Scientist: A tyrosine flanked by arginines marks this site on a MurR/RpiR family transcriptional regulator from Coriobacteriales.

The target sequence is: MSNETLRKRGHVESGHVQTFTRLEEYIIRELAHHISQNEEVSLTFLAEECHVSKSTVIKAVKKLGYQGFDDLVHNIRFNAQTSSGVLLPGKLVEGDCEEIVCKLADRLRLCEGRRNFIFTGDRRTSDVVARYMSRKLAMFDLFATMSTDYAMARREVLECGTAFFILHRELPRRAAHEQDAGYGMGMLRSARDAGFDIVAFSDDPDRRAAQEADLLVRISPNEDEDVDLFVPKTLMVFEQALTHYAQRRSANGE

The starting minibinder, 64 residues long, is: MSAEDVVEAFDRVEEAAENGTDEEFERAIDEFLDIAPHALNSPASQLVIEALSLLLIQIIRRRR

A model of the two together, with the target as the first chain:
């Protein structure tokens, strides 16, 4: 008896994002290892290596959002041929992804030679996105300070660039000390008053801070039985924007 | 940096998550995040980073 049917019904009841079991984590880790070695990955080989049934491997792959192992392999092969490199199935963002990526690339040009900030609402999940973004931006001589304190944004005496907001759905919906009850609105107001352009990444577009951003990147939420893919989806749309940005700089002789 | 370097750095995150102090765990995460952006030079390394970032979040949530 599989719990997959119960999970579909339970998702309506609880709204919980699914997690990988320790065994599923091991399977995904071994998959990543073989991909890193440019090795072909077969269902039989991976199941045997991990000492699990083929159905257990398929379950892990389905939690990633694929329809089965063949679907995963097709996506790996297609992405390798196109150099797009997106493992994750389905949409990264709501709306036209290419349009959003181009708008982000335009905004990255506005970061040049300016002070930029990345604001996160939690110190663990959204912070991973911020730390990755900050490091990656620095590779392009775009410098962004990570902050959870909106008072830091108000200390700007230099030309303000972009304030990036990472607004994951698990963040509180209300700030404990704010009249308008919108989480992140204090940070947004401080950044706007200082002169920052506001870009938000969010899988919860109903948040007031997300709705009031100058550019909102709506990260597509997962289907009922998927693990939370907000982090990898956000990283991948960000990487696509950087690719466009880098191509434009190269084309302009910069 | 290579996709293999990313996997090796992630091994250290997993070890620190199971057996390390909070300081060792945070350091391992920093080391992983120092490597991953520089290793994104091929479709293979991108796929590895996508998968491992997902596992990283699961590990962080579990340790919390």
């Amino acid at each position: 008896m599989s719990n997959e049917t119960l999970r579909k019904r339970g998702h309506v009841e609880s709204g919980h994002v699914q997690t990988f079991t320790r065994l599923e984590e091991y399977i995904i880790r071994e998959l990543a290892h073989h991909i890193s070695q440019n090795e072909e990955v077969s269902l039989t080989f991976l199941a045997e290596e991990c000492h699990v049934s083929k159905s257990t491997v398929i379950k892990a792959v389905k939690k990633l959002g694929y329809q089965g192992f063949d679907d995963l392999v097709h996506n790996i092969r297609f992405n390798a041929q196109t150099s797009s490199g997106v493992l994750l199935p389905g949409k990264l963002v709501e709306g036209d992804c290419e349009e959003i990526v181009c708008k982000l690339a335009d905004r990255l040009r506005l970061c040049e030679g300016r002070r930029n900030f990345i604001f996160t609402g939690d110190r663990r999940t959204s912070d991973v996105v911020a730390r990755y973004m900050s490091r990656k931006l620095a590779m392009f001589d775009l410098f962004a300070t990570m902050s959870t304190d909106y008072a830091m944004a108000r200390r700007e005496v230099l030309e303000c660039g972009t304030a990036f907001f990472i607004l994951h759905r698990e963040l509180p919906r209300r700030a404990a000390h704010e009249q308008d009850a919108g989480y992140g609105m204090g940070m947004l107001r401080s950044a706007r008053d200082a002169g920052f352009d506001i870009v938000a990444f969010s899988d919860d577009p109903d948040r007031r801070a997300a709705q009031e951003a100058d550019l909102l990147v709506r990260i597509s939420p997962n289907e009922d039985e998927d693990v939370d893919l907000f982090v990898p989806k956000t990283l991948m749309v960000f990487e696509q924007a950087l690719t466009h940005y880098a191509q434009r700089r190269s084309a302009n002789g910069e | 940096m290579s996709a293999e370097d990313v996997v090796e750095a992630f091994d250290r995150v997993e070890e620190a998550a199971e057996n390390g102090t909070d300081e060792e765990f945070e350091r391992a995460i920093d080391e992983f995040l120092d490597i991953a952006p520089h290793a994104l030079n091929s479709p293979a390394s991108q796929l590895v980073i996508e998968a491992l970032s997902l596992l990283l979040i699961q590990i962080i949530r579990r340790r919390r």

Colleague: Every structure here, and every gain, loss or tie in binding, is computed rather than measured.

Scientist: Binder Leu33 rests against target Arg131 and Arg135, and binder Pro43 against target Asn79 and Ala80. Suppose we change leucine 33 to arginine and proline 43 to threonine. What happens to binding?

Colleague: It is predicted to weaken greatly, so the start remains our working design. The mutant has no reliable modelled placement. Arginine may be repelled by the target's arginines, and losing proline may disturb the third helix, but their effects can't be separated.

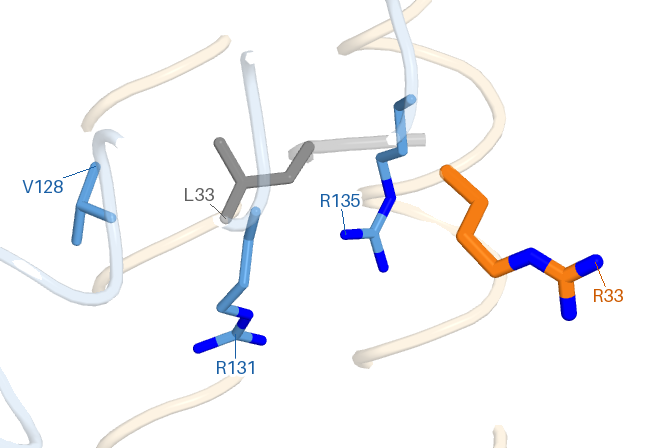
Leucine 33 to arginine, overlaid on the earlier pose, with the old side chain gray, the new one orange and target Val128, Arg131 and Arg135 blue. These views use one predicted model apiece and draw its polar contacts as dashes; the text counts only contacts that most of the models share.

Scientist: Ala51, in the binder's third helix, only grazes target Ile28. Does alanine 51 to leucine make a better binder?

Colleague: Yes, a far better one in the predictions, and it becomes the working design. Leucine reaches target Ile28, Leu31, Ala32 and Leu64, probably filling a hydrophobic pocket that a methyl group leaves mostly empty.

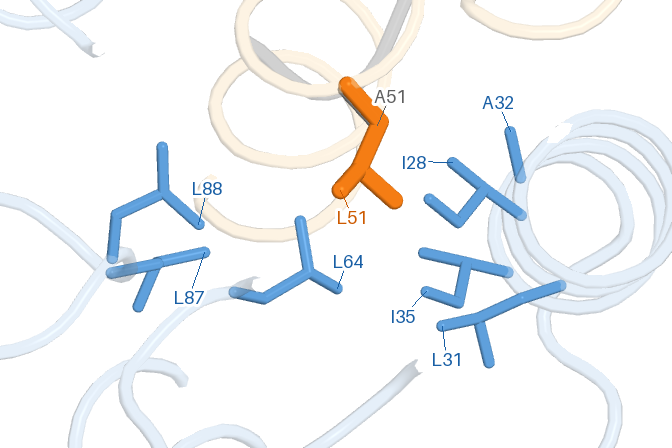
Alanine 51 to leucine, with target Ile28, Leu31, Ala32 and Leu64.

Scientist: Binder Glu50 hydrogen-bonds to the backbone of target Leu88 and touches that residue, Pro232 and Met236. Describe how the glutamate 50 to phenylalanine mutant binds.

Colleague: It is predicted to bind more tightly than the working design, and is carried forward. The ring gives up the hydrogen bond, keeps those neighbours and adds target Pro89 and Lys233. This largely nonpolar patch probably suits a ring better than a charge, which is costly to bury.

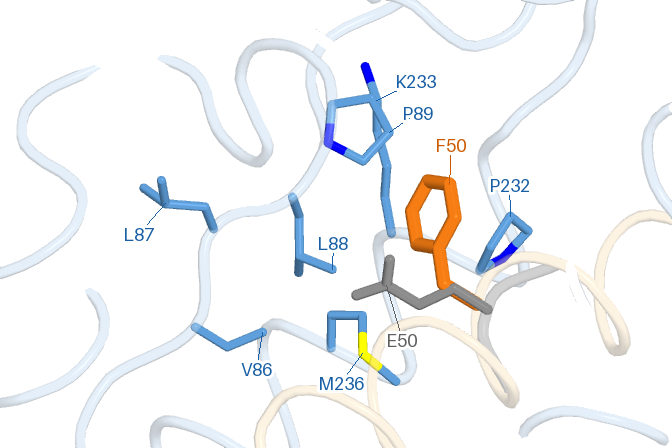
Glutamate 50 to phenylalanine, with target Leu88, Pro89, Pro232, Lys233 and Met236.

Scientist: Asp30, in the binder's second helix, forms a salt bridge with target Arg131. Does binding get worse or better with aspartate 30 to methionine?

Colleague: Neither, by prediction, so aspartate stays. Methionine still lies against Arg131, and its packing may make up for the lost charge pair.

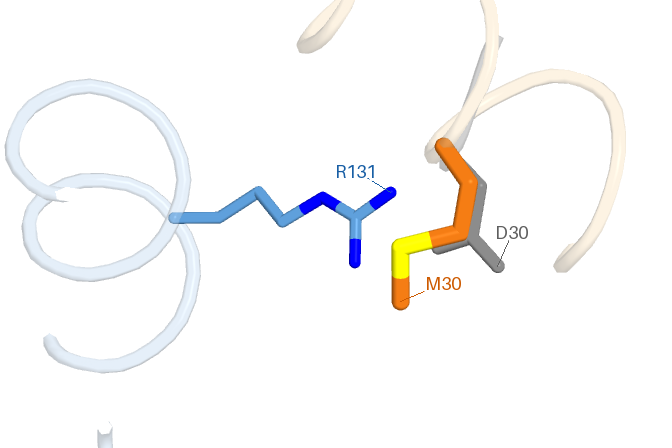
Aspartate 30 to methionine, beside target Arg131.

Scientist: The binder's loop residue Leu40 has no consistent partner, and its Ala44 just brushes target Ile35 and Asn79. How do leucine 40 to alanine and alanine 44 to arginine together change affinity?

Colleague: They raise predicted affinity, and both enter the working design. The arginine hydrogen-bonds to the backbone of target Ile35 and Ser36 and lies against Ile35 and Asn38, while the new alanine meets target Glu239. Arginine plausibly satisfies exposed carbonyls at a helix end, though neither substitution can take the credit alone.

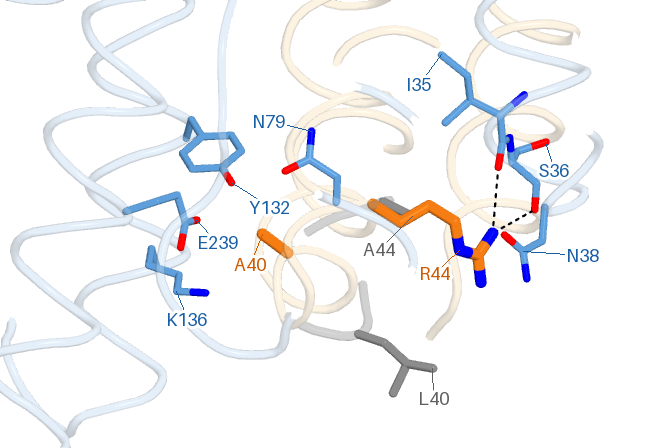
Alanine 44 to arginine and leucine 40 to alanine, with target Ile35, Ser36, Asn38 and Glu239.

Scientist: Binder Val48 sits against target Ile35 and Ser36. Suppose we change valine 48 to isoleucine. What happens?

Colleague: Little change in binding is expected, so valine remains. Isoleucine touches the same residues, suggesting that its extra carbon finds nothing more to fill.

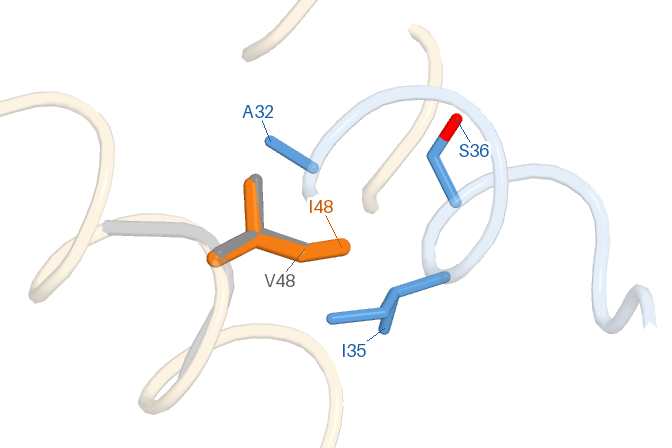
Valine 48 to isoleucine, with target Ala32, Ile35 and Ser36.

Scientist: Binder Pro37 contacts target Tyr132 and Lys136, and its backbone hydrogen-bonds to that lysine. Is the proline 37 to serine mutant a better binder?

Colleague: No, they're predicted to be on par, and proline stays. Serine keeps those contacts, presumably in part because a backbone bond needs no particular side chain.

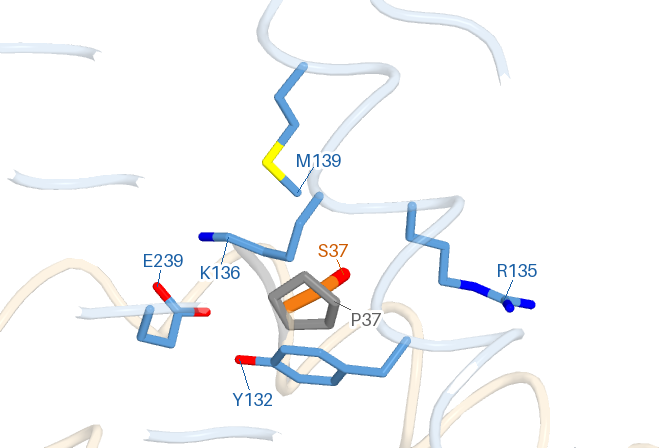
Proline 37 to serine, with target Tyr132 and Lys136.

Scientist: Binder His38 leans on target Met139. Describe binding after changing histidine 38 to arginine.

Colleague: Modelled binding matches the working design, which stands. Arginine also leans on Met139, so either side chain seems able to cover it. Binder Asp34 loses its salt bridge to target Arg135 at no evident net cost.

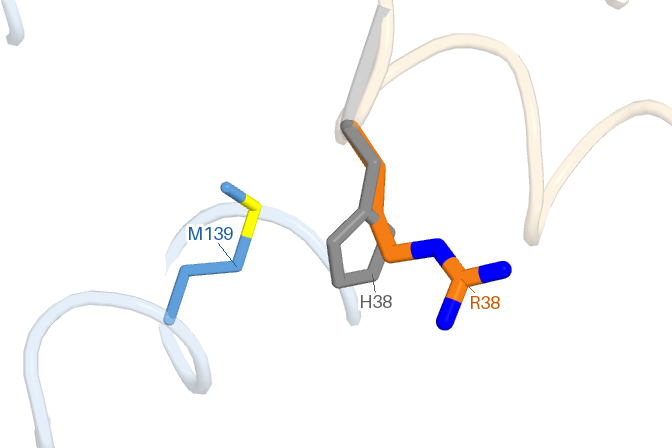
Histidine 38 to arginine, beside target Met139.

Scientist: Binder Arg44 bonds to the backbone of target Ile35 and Ser36, and binder Leu54 touches target Phe20 and Leu229. Is binding worse or better with arginine 44 to asparagine plus leucine 54 to tyrosine?

Colleague: Most likely neither, the predictions say, and the pair is left out. Asparagine hydrogen-bonds to target Asn79 and the Ile76 backbone. Tyrosine meets target Ile28, Val227, Asp228 and Leu229, while binder Gln58 loses hydrogen bonds to target Thr19 and Phe20. Gains and losses may cancel.

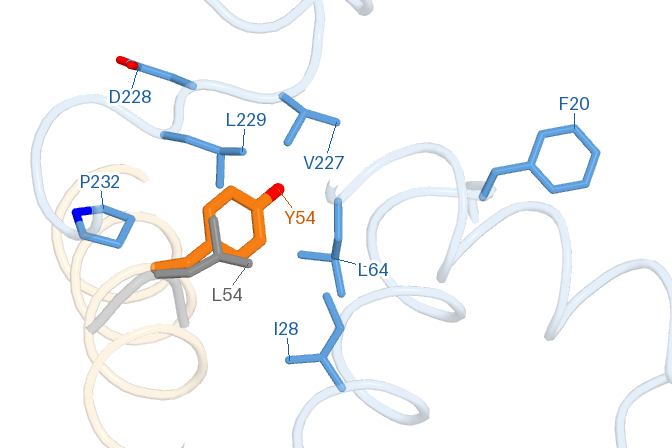
Leucine 54 to tyrosine, with target Phe20, Ile28, Val227, Asp228 and Leu229.

Scientist: Binder Ser53 scarcely reaches target Val231, Pro232 and Leu235. How does serine 53 to isoleucine change affinity?

Colleague: It lowers predicted affinity, so serine is retained. Isoleucine presses on target Tyr132 and Leu235, but binder Leu33 and Ala36 lose touch with that tyrosine, and binder Ala40 shifts from target Glu239 to Lys136. The branched side chain may crowd its neighbours out of place.

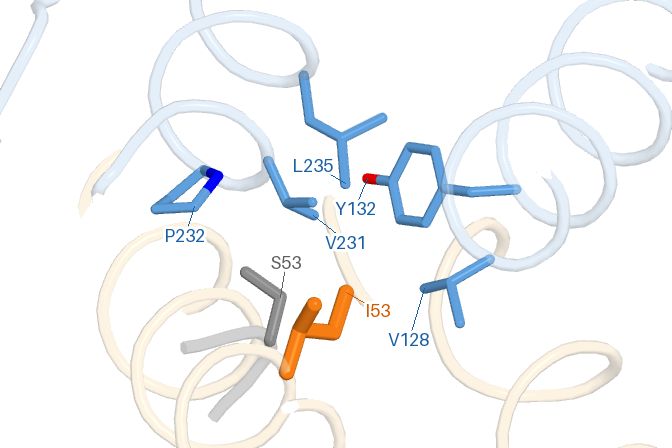
Serine 53 to isoleucine, with target Tyr132, Val231, Pro232 and Leu235.

Scientist: Back to binder Pro37, against target Tyr132 and Lys136. Suppose we change proline 37 to methionine. What follows?

Colleague: Predicted binding hardly moves, and proline again stays. Methionine keeps the backbone bond and extends to target Arg135 and Met139. With serine also neutral, side-chain size appears to matter little here.

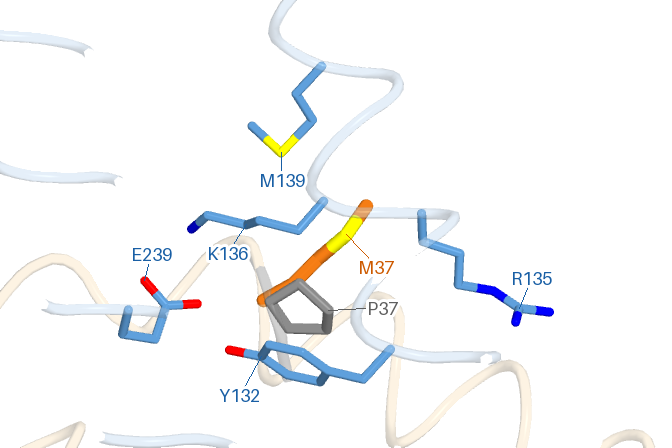
Proline 37 to methionine, with target Tyr132, Arg135, Lys136 and Met139.

Scientist: Binder Pro43 now touches target Asn79, Thr82, Ser83 and Val86. Does proline 43 to phenylalanine give a better binder?

Colleague: No, the two are computed to be level, so it isn't adopted. The ring trades target Thr82 and Ser83 for Leu87 and Leu88, apparently an even exchange along that loop.

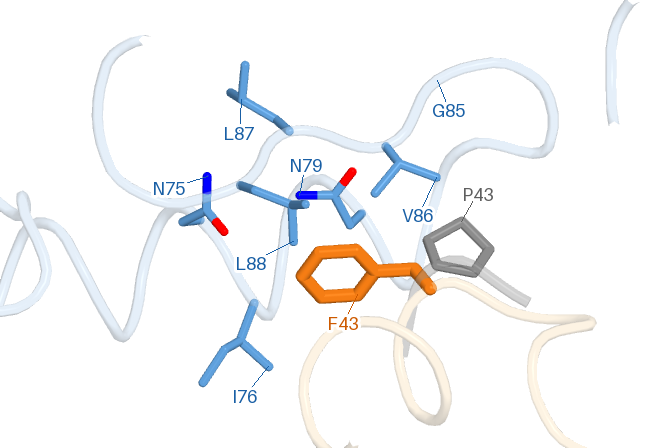
Proline 43 to phenylalanine, with target Asn79, Val86, Leu87 and Leu88.

Scientist: Arg64, at the binder's tail, only skims target Arg124. Describe how the arginine 64 to asparagine mutant binds.

Colleague: It is expected to bind much like the working design, which is unchanged. Asparagine finds no lasting partner, so this position probably contributes little.

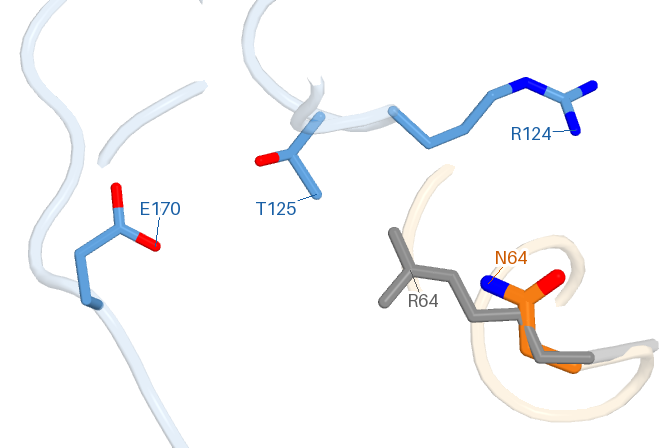
Arginine 64 to asparagine, with target Arg124, Thr125 and Glu170.

Scientist: Binder Leu55 lies across target Glu25, Ile28 and Arg29. Does leucine 55 to tyrosine make binding worse or better?

Colleague: Neither, as modelled, and leucine stays. Tyrosine keeps target Glu25 and Arg29 but loses Ile28. This partly polar edge seems to accept either residue.

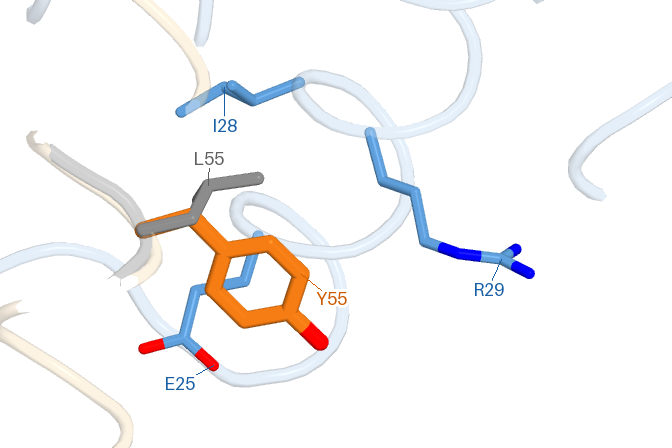
Leucine 55 to tyrosine, with target Glu25, Ile28 and Arg29.

Scientist: Binder Glu26 forms salt bridges with target Arg124 and Arg131, and binder Asp30 now with target Arg131 and Arg135. How do glutamate 26 to lysine and aspartate 30 to alanine change affinity?

Colleague: They leave predicted affinity about the same, and neither is kept. Those bridges vanish, although binder Asp34 picks up target Arg131. That may compensate, and salt bridges exposed to water are often worth little.

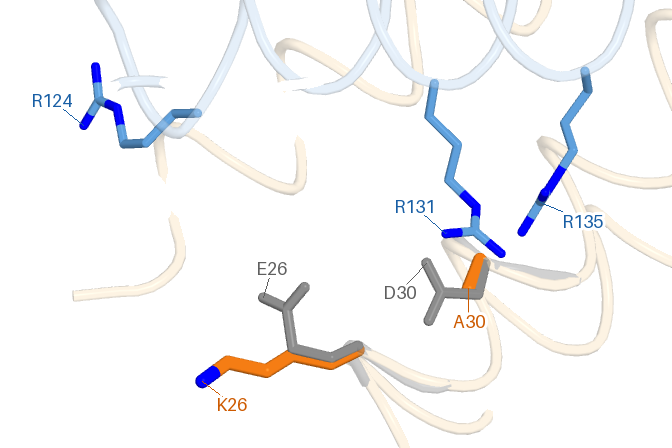
Aspartate 30 to alanine and glutamate 26 to lysine, with target Arg124, Arg131 and Arg135.

Scientist: Binder Asp34 rests on target Arg135 and pairs with its charge. Suppose we change aspartate 34 to valine. What happens?

Colleague: Very little, by prediction, so aspartate remains. Valine keeps the packing without the salt bridge, suggesting that this charge pair is dispensable too.

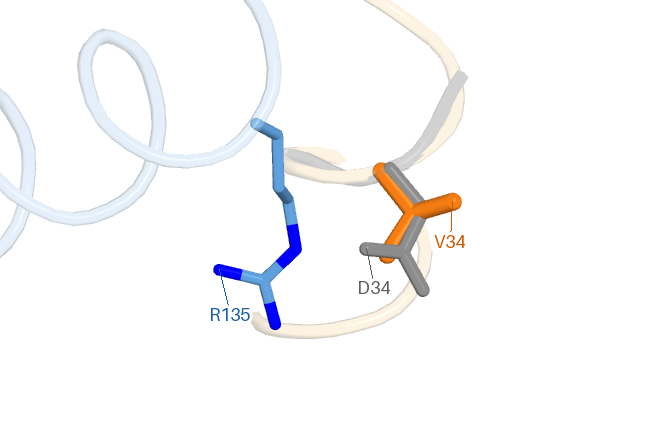
Aspartate 34 to valine, beside target Arg135.

Scientist: Binder Asp30 pairs with target Arg131 and Arg135, and binder Gln46 touches target Val86 and Met236. Do aspartate 30 to glutamate and glutamine 46 to histidine make a better binder?

Colleague: No, predicted binding is comparable, and the working design stands. Glutamate holds no stable contact, and histidine keeps only target Met236. The lost contacts may be minor, or offset by a new backbone hydrogen bond from binder Ala40 to target Lys136.

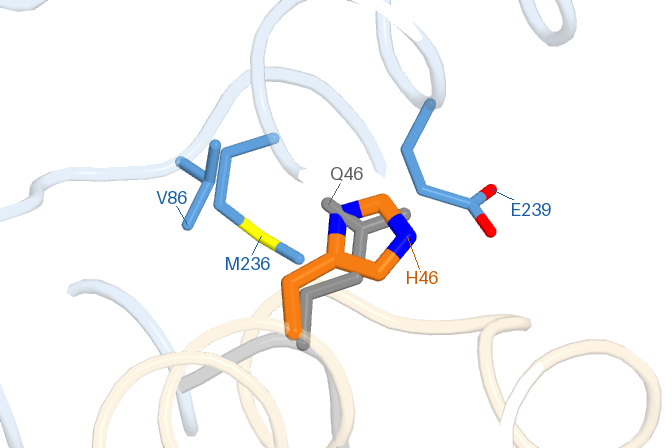
Glutamine 46 to histidine, with target Val86, Met236 and Glu239.

Scientist: Which design comes out best overall?

Colleague: The one combining alanine 51 to leucine, glutamate 50 to phenylalanine, leucine 40 to alanine and alanine 44 to arginine. It is predicted to bind far better than the start, with a confidently modelled interface.

Its sequence is: MSAEDVVEAFDRVEEAAENGTDEEFERAIDEFLDIAPHAANSPRSQLVIFLLSLLLIQIIRRRR

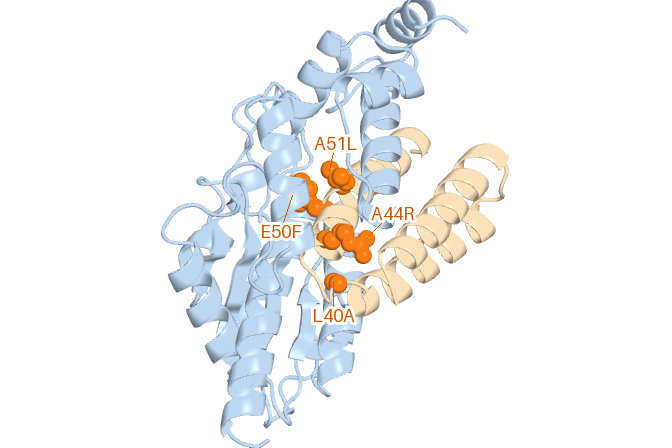
The whole final complex, with the target pale blue, the binder pale orange and side chains that differ from the start as orange spheres.

Scientist: So what does this target want from a binder?

Colleague: The predictions favor a hydrophobic face on the binder's third helix. The clearest preferences are leucine at 51, in the pocket around target Ile28 and Leu64, and phenylalanine at 50, against target Leu88, Pro232 and Met236. Binder Leu47, Leu54 and Ile57 extend that face, though their individual worth is untested. Alanine at 40 with arginine at 44 is favored as a pair, the arginine bonding to the target's backbone.

The second helix is more forgiving, with its salt bridges and positions 37 and 38 accepting the substitutions tried. The predictions argue against isoleucine at 53, where a small residue seems to preserve packing around target Tyr132, and against combining arginine at 33 with threonine at 43. Added bulk appears to pay where there is nonpolar space to fill.